# Fitting an antibody to a polar, glycine-rich site on CcmA

A site rich in glycine and histidine poses a chemical problem. Glycine offers little but backbone, while histidine can stack against other groups and either donate or accept hydrogen bonds. This site on the cell shape determination protein CcmA, from Gammaproteobacteria, mixes both with hydrophobic side chains and charges of either sign.

Target sequence: MSIEHGKIEGDIEITSEFKMHGMFTGNVTVKQGGHLILHGMAAKSLTVEPGAVVEVPGMVTGNVVNNGGTLHIAGTVSGQVIENSGETNISENAALG

Starting antibody Fv: VH: QVQLQESGAELMKPGASVKLSCKTSGYTFTDFFMEWLKQRPGHGLEWVGEIYPKDGEAKYNEKFKGRATFTADTSSNMAYMQLSSLTTEDSAIYYCAREDVDSNGALAYWGQGTSVTVSS VL: DIVMTQSPSSLSVSAGEKVTLSCKSSQSLLDSLFGKKYLAWYQQKPGQAPKLLIYGASNRYSGVPDRFTGSGSGTDFTLTISSVQAEDLAVYYCQNSLGDTFTFGAGTKLELK

Co-folded model of the target and the binder:
């Protein structure tokens, strides 16, 4: 499993296990087979597709959109959390904008 | 303007525990991992581990697992490393350091180092 | 863990000479997905904390003189100082930032004759 400590430029699709300690500068989409653990930052929006698993102990500056995956937010979302489908769990201590 | 200020030198006896501190300023403490490193005289740098202050999650180099404990106090922007069961092999300079995402995650910000001396 | 091997362990040169420091990793530090090279170089002067010189194998950190050049890919990396100055006397460390640990080479000590 890779851990990224630096900046990843541009929009990205995640289809495997990925630990992010750095920053995504673009929009992030986690697709089926993807498991993102975001201990860093996403500067724009984060989208969760069916079959994806996403954990956000860190920060998303834009919106977080769940379109059918499993989403756990423990950190900070400055935009909105949009729960279209899937499972969304928001920790008591999460900071939502 | 990122500043990491470490605690003062420690003189310790074998078997004791020591707690080192790293005071941070000039950035949002909870947004970044804090790294801890060890440097023995005449030796290179060893990564001790890291902590994510927002949730307290820590990862340790196997060489220090069970003896090193990282904590963070988000109200005071202070990171701590406690090292137990000290031996003379633990005599070293210990650094706190922070990654820089604009530099591919390299360690751009360093404390001045804390000297720990363990002698009988 | 990725083992980082630096050579030579020490080097004595005259001011103005060109020097090349070697760093080899036990695994490739080139990520094919993002095309990034996970190699950094640090300079440490006596009594000081390390200072970042080079990140991504070849990018100079802010304020680093252009006489410092990083190069290489995969498992073989070099740091070149085109004209050594007195303030360049230090130990130079390479470091991998790929994966879940930071590992450093043993360092190359640069001395002036």
């Amino acid at each position: 499993m890779s851990i990224e400590h630096g900046k990843i430029e541009g929009d990205i699709e995640i289809t495997s296990e990925f630990k992010m300690h750095g920053m995504f500068t673009g929009n992030v989409t986690v697709k089926q087979g993807g498991h993102l653990i975001l201990h860093g930052m996403a500067a724009k929006s984060l989208t969760v597709e069916p079959g994806a698993v996403v954990e956000v102990p860190g920060m998303v500056t834009g919106n977080v959109v769940n379109n059918g995956g499993t989403l756990h937010i423990a950190g900070t979302v400055s935009g909105q959390v949009i729960e279209n489908s899937g499972e969304t769990n928001i920790s008591e201590n999460a900071a939502l904008g | 303007q990122v500043q990491l200020q470490e605690s003062g030198a420690e003189l310790m006896k074998p078997g004791a525990s020591v707690k080192l501190s790293c005071k941070t300023s000039g950035y949002t403490f909870t947004d970044f991992f804090m790294e801890w490193l060890k440097q023995r005289p005449g030796h290179g740098l060893e990564w001790v581990g890291e902590i994510y202050p927002k949730d307290g999650e820590a990862k340790y180099n196997e060489k220090f697992k069970g003896r090193a404990t990282f904590t963070a106090d988000t109200s005071s922007n202070m990171a701590y490393m406690q090292l137990s069961s000290l031996t003379t092999e633990d005599s070293a300079i210990y650094y706190c350091a922070r990654e820089d995402v604009d530099s591919n995650g390299a360690l751009a910000y360093w404390g001045q180092g804390t000297s720990v001396t363990v002698s009988s | 863990d990725i083992v980082m091997t630096q050579s030579p362990s020490s080097l004595s040169v005259s001011a103005g000479e060109k020097v090349t420091l070697s760093c080899k990793s036990s695994q490739s530090l080139l990520d094919s997905l993002f095309g990034k090279k996970y190699l950094a170089w640090y300079q440490q002067k006596p009594g000081q904390a390390p200072k970042l010189l080079i990140y991504g194998a070849s990018n100079r950190y802010s304020g680093v003189p252009d006489r410092f050049t990083g190069s290489g890919s995969g498992t073989d990396f070099t740091l070149t100082i085109s004209s050594v100055q007195a303030e360049d006397l230090a130990v130079y460390y390479c470091q991998n930032s790929l994966g879940d640990t930071f590992t450093f080479g043993a360092g190359t000590k640069l001395e002036l004759k």

All structures and outcomes described here come from computation, and none from experiment. The prefixes H: and L: mark the binder's heavy and light chains, and residues without a prefix belong to the target. Numbering is sequential along each chain. Each variant is compared with its parent, the best design up to that point.

## 1. H:F33L, H:K54A and L:K36E

With H:F33L, H:K54A and L:K36E in place, the binder is predicted to fall far below the parent. In the parent, H:Phe33 rests against His21 and His39, H:Lys54 lies against Gly58, and L:Lys36 forms a salt bridge with Glu4 and a hydrogen bond to the Lys7 backbone. The variant cannot be placed reliably on the target. Repulsion between the new glutamate and Glu4 is a plausible cause, although the smaller heavy-chain residues may also contribute.

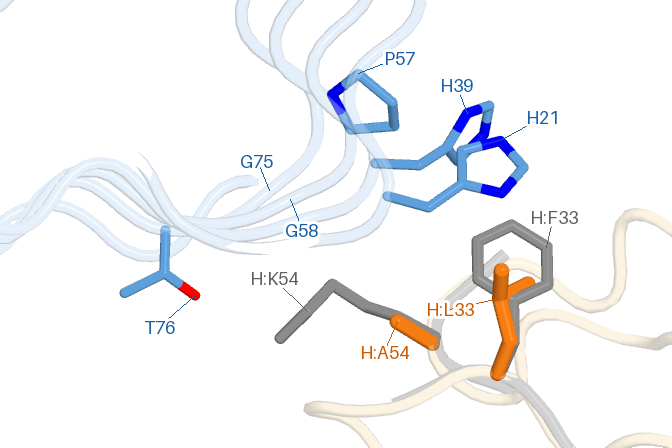
H:F33L and H:K54A overlaid on the parent's pose near His21, His39 and Gly58, with old side chains in gray, new ones in orange and target residues in blue. Dashes in these pictures mark polar contacts in a single prediction; the text goes by what most predictions agree on, which may be fewer bonds.

## 2. L:F34Y, L:K36R and L:D100S

L:F34Y, L:K36R and L:D100S leave the antibody a much weaker predicted binder. The parent's L:Phe34 sits in a hydrophobic patch of Ile8, Ile12 and Phe18, while L:Asp100 leans on Ile3. Tyrosine would bring a hydroxyl to that patch, and arginine would keep the charge facing Glu4 but alter its geometry. Either could be costly, but no dependable model of the complex emerges to show it.

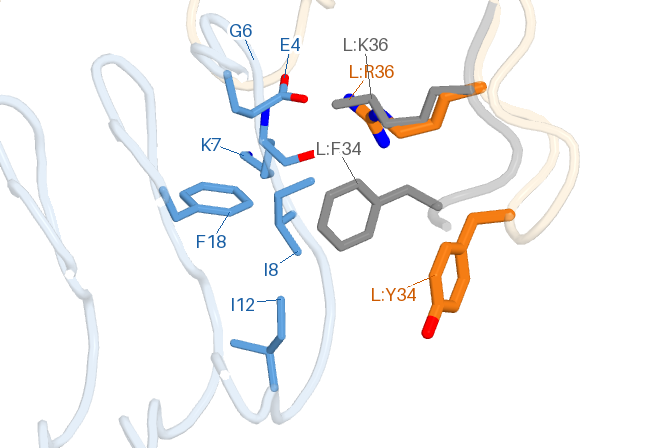
L:F34Y and L:K36R overlaid on the parent's pose beside Glu4, Lys7, Ile8, Ile12 and Phe18.

## 3. H:F33Y, L:K36W and L:D100Y

If the parent receives H:F33Y, L:K36W and L:D100Y, it is expected to bind far less strongly. The substitutions add bulk beside His21 and His39, Glu4, and Ile3, respectively, and the variant's position is uncertain. Tryptophan cannot reproduce the salt bridge from L:Lys36 to Glu4, so lost charge pairing may compound any crowding.

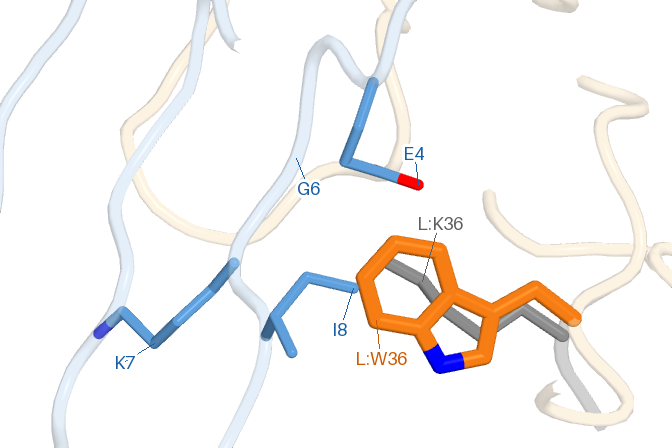
L:K36W overlaid on the parent's pose near Glu4, Gly6, Lys7 and Ile8.

## 4. H:F33L, H:Y52M and L:G99A

Carrying H:F33L, H:Y52M and L:G99A, the binder greatly underperforms the parent in the prediction. Both original aromatic rings contact His39, and H:Tyr52 also hydrogen-bonds to its backbone and covers Gly58. The backbone of L:Gly99 bonds to His5. The new contacts are unresolved, but leucine and methionine lack flat faces, which suggests that hydrophobicity alone may not suffice around His39.

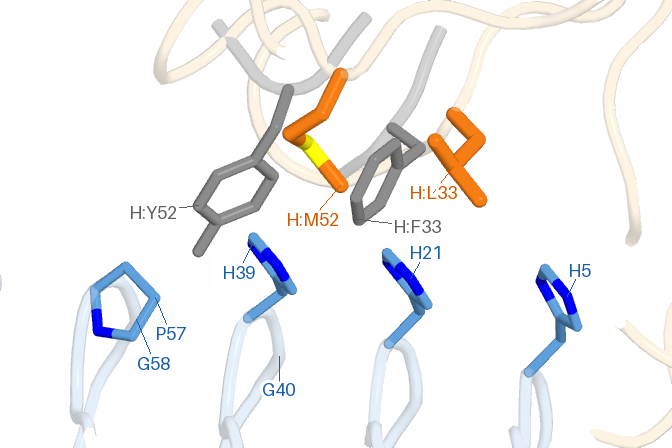
H:Y52M and H:F33L with His21, His39 and Gly58.

## 5. H:V101S, L:K36Y and L:Y38H

H:V101S, L:K36Y and L:Y38H make the antibody a far weaker binder by computation. H:Val101 normally lies over Gly6 and Gly22 and pairs its backbone with that of Lys7, while L:Lys36 and L:Tyr38 together hold Glu4. Serine offers less nonpolar surface, and Glu4 has both of these partners replaced. These liabilities are inferred, since the variant settles into no trustworthy arrangement.

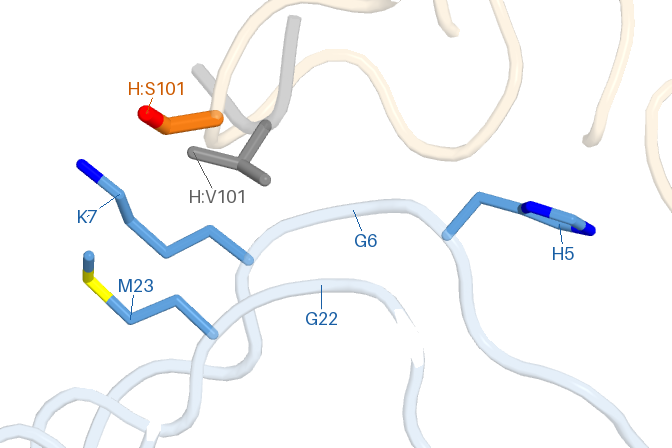
H:V101S overlaid on the parent's pose beside Gly6, Lys7 and Gly22.

## 6. H:D102I, L:D100Y and L:F102M

Given H:D102I, L:D100Y and L:F102M, the antibody is predicted to bind much less tightly. Isoleucine cannot keep the salt bridge from H:Asp102 to Lys7, methionine removes the ring that L:Phe102 sets against His5, and tyrosine enlarges the residue next to Ile3. The modelled complex is too uncertain to tell these effects apart. The starting design remains the parent.

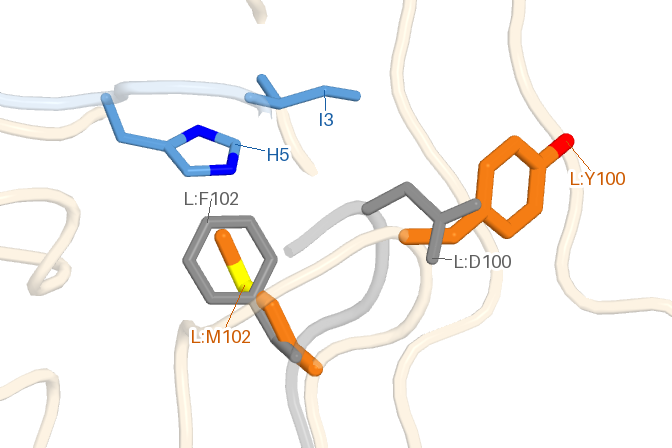
L:D100Y and L:F102M overlaid on the parent's pose near Ile3 and His5.

## 7. L:L33Q, L:G99T and L:D100E

With L:L33Q, L:G99T and L:D100E in place, the binder is predicted to outperform the parent. L:Glu100 retains the contact with Ile3 and adds a salt bridge to Lys19, probably because its extra methylene lets it serve both at once. L:Thr99 preserves the backbone hydrogen bond to His5, and neither residue at L:33 touches the target consistently. The salt bridge is the most visible explanation, though it is not tested alone. This variant becomes the parent.

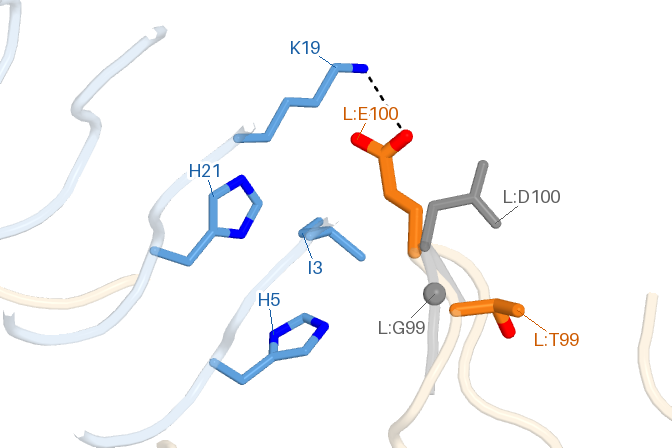
L:D100E and L:G99T with Ile3, His5, Lys19 and His21.

## 8. H:D31E, L:T99F and L:E100D

H:D31E, L:T99F and L:E100D leave a much weaker binder in the model. Shortening L:Glu100 to aspartate keeps the Ile3 contact but gives up the bridge to Lys19. L:Phe99 loses the backbone bond to His5 and, despite its size, only grazes Ile3 and His5. H:31 is peripheral with either acid, so the light-chain losses seem the likelier cause.

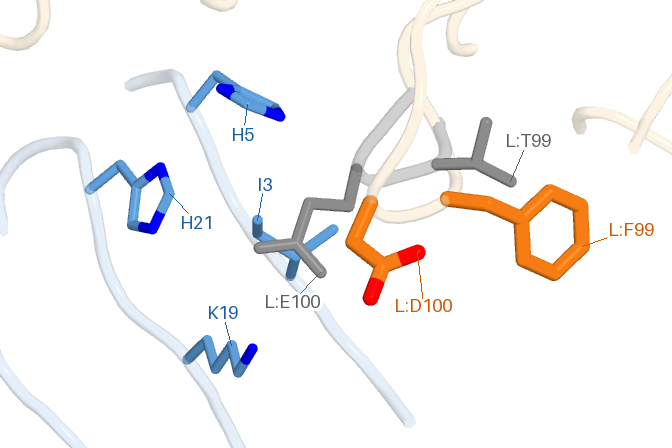
L:E100D and L:T99F beside Ile3, His5, Lys19 and His21.

## 9. H:V101I, H:G105N and L:Y38F

If H:V101I, H:G105N and L:Y38F are introduced, predicted binding becomes far weaker. Phenylalanine lacks the hydroxyl with which L:Tyr38 bonds to Glu4. Isoleucine adds bulk where valine already meets Gly6, Lys7 and Gly22, and asparagine adds a side chain where H:Gly105 skims His5 and Gly6. Without a reliable structure, both the missing bond and crowding remain possible explanations.

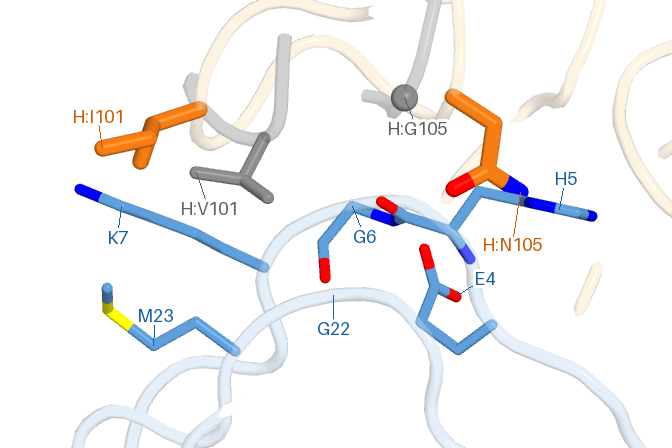
H:V101I and H:G105N overlaid on the parent's pose near His5, Gly6, Lys7 and Gly22.

## 10. H:G105N, L:L98R and L:E100Y

With H:G105N, L:L98R and L:E100Y, the binder is computed to trail the parent by a wide margin. Formerly marginal positions gain hydrogen bonds: H:Asn105 to the backbone of Ile3 and His5, and L:Arg98 to Ser2 and the Ile3 backbone. L:Tyr100 stays against Ile3 and bonds to His5, but the Lys19 salt bridge disappears.

The antibody also shifts, gaining contacts with Ser2, His5 and Thr15 while H:Phe33 and H:Tyr52 let go of His39. The new bonds apparently do not repay what is lost.

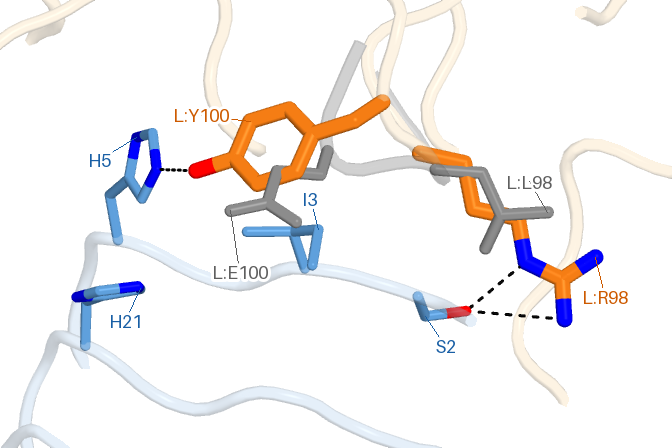
L:E100Y and L:L98R near Ser2, Ile3 and His5, with the parent overlaid on the variant's pose.

## 11. H:D31R, H:F33Y and L:S97T

H:D31R, H:F33Y and L:S97T yield a far poorer predicted binder. H:Arg31 makes fuller contact with Met59, H:Tyr33 adds hydrogen bonds to His21 and His39 while keeping the ring's packing, and L:97 still only brushes His5. These apparent gains do not explain the result.

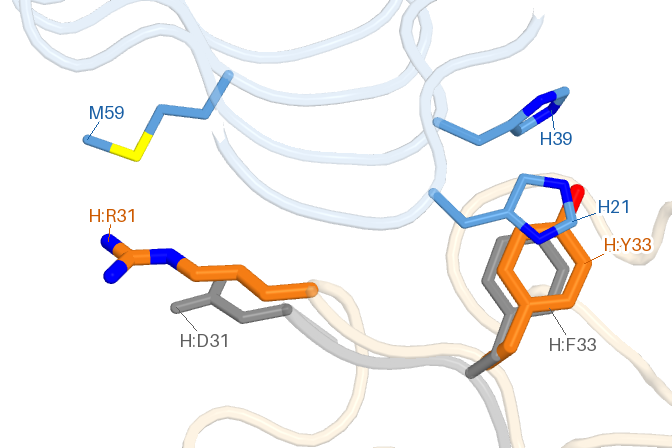
H:F33Y and H:D31R with His21, His39 and Met59.

## 12. H:V101L, H:D102L and L:E100D

Once altered by H:V101L, H:D102L and L:E100D, the antibody is expected to bind much less strongly. H:Leu101 still covers Gly6 and Gly22 and reaches Met23, but loses the backbone bond to Lys7. H:Leu102 forfeits the salt bridge to the same residue, so a loosened hold on Lys7 probably contributes. L:Asp100 here pairs with Lys19 but leaves Ile3. Across these models, aspartate manages one contact or the other, whereas glutamate makes both.

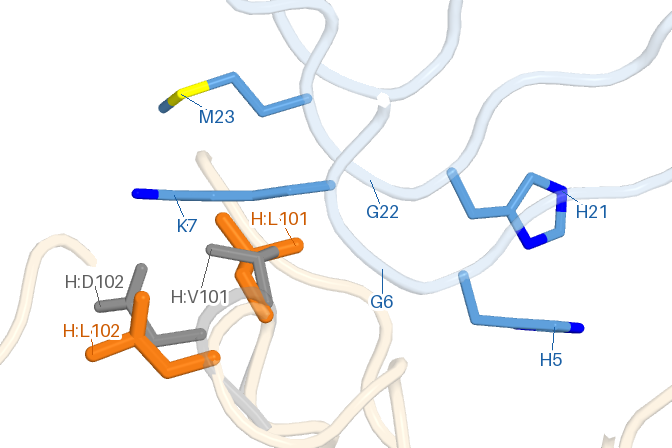
H:V101L and H:D102L beside Gly6, Lys7, Gly22 and Met23.

## 13. H:E99K, H:V101P and H:N104G

With H:E99K, H:V101P and H:N104G in place, the binder is predicted to surpass the parent. H:Lys99 keeps the packing and hydrogen bonding that glutamate provides at His5 and adds a bond to His21. A neutral histidine can accept a hydrogen bond as well as donate one, which may explain why either charge finds a partner.

H:Pro101 packs less against Lys7 but keeps the backbone bond to it and the contacts with Gly6 and Gly22, and its ring may stiffen the loop. H:104 stays at the margin. The credit belongs to the set, which is carried forward as the new parent.

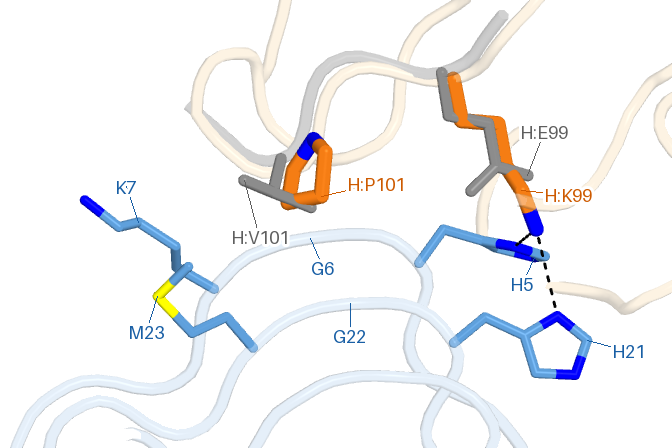
H:V101P and H:E99K with His5, Gly6, Lys7, His21 and Gly22.

## 14. H:Y52A, H:K59E and L:Q33K

H:Y52A, H:K59E and L:Q33K leave the antibody a weaker predicted binder. In this parent, H:Tyr52 lies against His39 and Gly58, whereas alanine scarcely reaches His39. H:Glu59 removes a positive charge near Lys19 but forms no lasting contact, and L:Lys33 gains only a glancing one with Glu13. The lost aromatic packing probably outweighs any electrostatic relief.

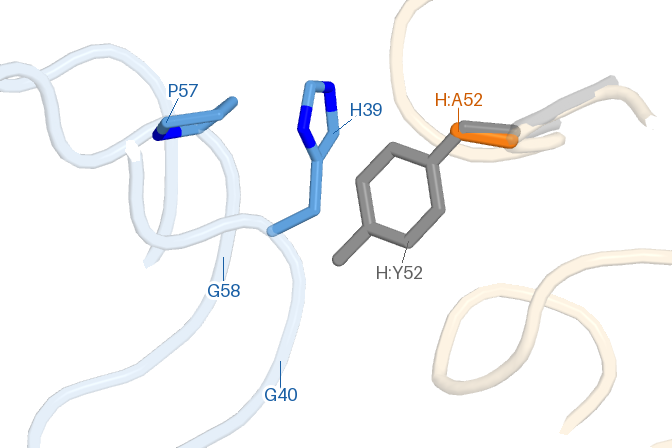
H:Y52A beside His39, Gly40, Pro57 and Gly58.

## 15. H:K99R, L:Y38W and L:E100Q

If the parent takes H:K99R, L:Y38W and L:E100Q, it is predicted to bind far less strongly. Each position keeps its packing but loses its polar interactions: H:Arg99 with His5 and His21, L:Trp38 with Glu4, and L:Gln100 with Lys19. L:Thr99 and L:Phe102 also release His5, L:Asp31 comes close to the like-charged Glu4, and H:Glu57 trades packing against His39 for a hydrogen bond. Filling the same space appears insufficient without matching charge and bonding geometry.

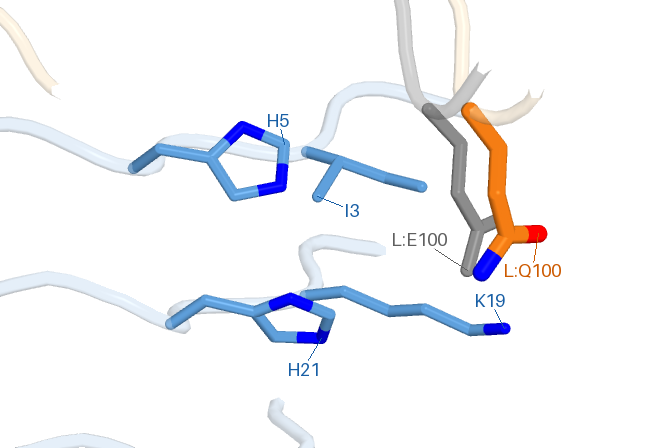
L:E100Q with Ile3, His5, Lys19 and His21.

## What the site asks of a binder

The best design is variant 13, which combines L:L33Q, L:G99T and L:D100E with H:E99K, H:V101P and H:N104G. Its interface is modelled with confidence, and it is predicted to bind far better than the starting antibody.

Final sequence: VH: QVQLQESGAELMKPGASVKLSCKTSGYTFTDFFMEWLKQRPGHGLEWVGEIYPKDGEAKYNEKFKGRATFTADTSSNMAYMQLSSLTTEDSAIYYCARKDPDSGGALAYWGQGTSVTVSS VL: DIVMTQSPSSLSVSAGEKVTLSCKSSQSLLDSQFGKKYLAWYQQKPGQAPKLLIYGASNRYSGVPDRFTGSGSGTDFTLTISSVQAEDLAVYYCQNSLTETFTFGAGTKLELK

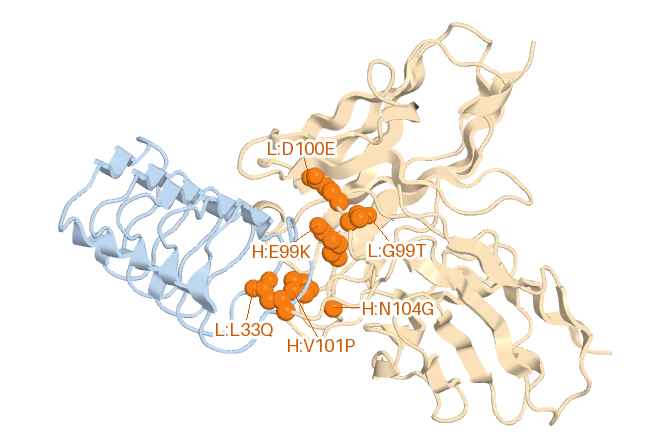
The whole final complex, with the target in pale blue, the binder in pale orange and side chains that differ from the start as orange spheres.

Because the substitutions come in groups, preferences at single positions are inferences. Around the histidines, the predictions favor aromatic rings: H:Phe33 against His21 and His39, H:Tyr52 against His39, and L:Phe102 against His5. Hydrogen bonds complete this region, with H:Lys99 linking His5 and His21, H:Asp55 meeting His39, and the L:Thr99 backbone meeting His5.

They also favor an opposite charge for each of Glu4, Lys7 and Lys19. L:Lys36 serves Glu4, supported by the hydroxyl of L:Tyr38, while H:Asp102 serves Lys7 and L:Glu100 spans Ile3 and Lys19. Nonpolar side chains suit the rest, with L:Phe34 in the patch of Ile8, Ile12 and Phe18, and a compact proline or valine at H:101 covering the glycines while its backbone bonds to Lys7.

The predictions disfavor combinations that replace L:Lys36 or L:Tyr38, strip the rings from around His39, break the bonds to Lys7, or gain new hydrogen bonds at the cost of moving the antibody off its established contacts.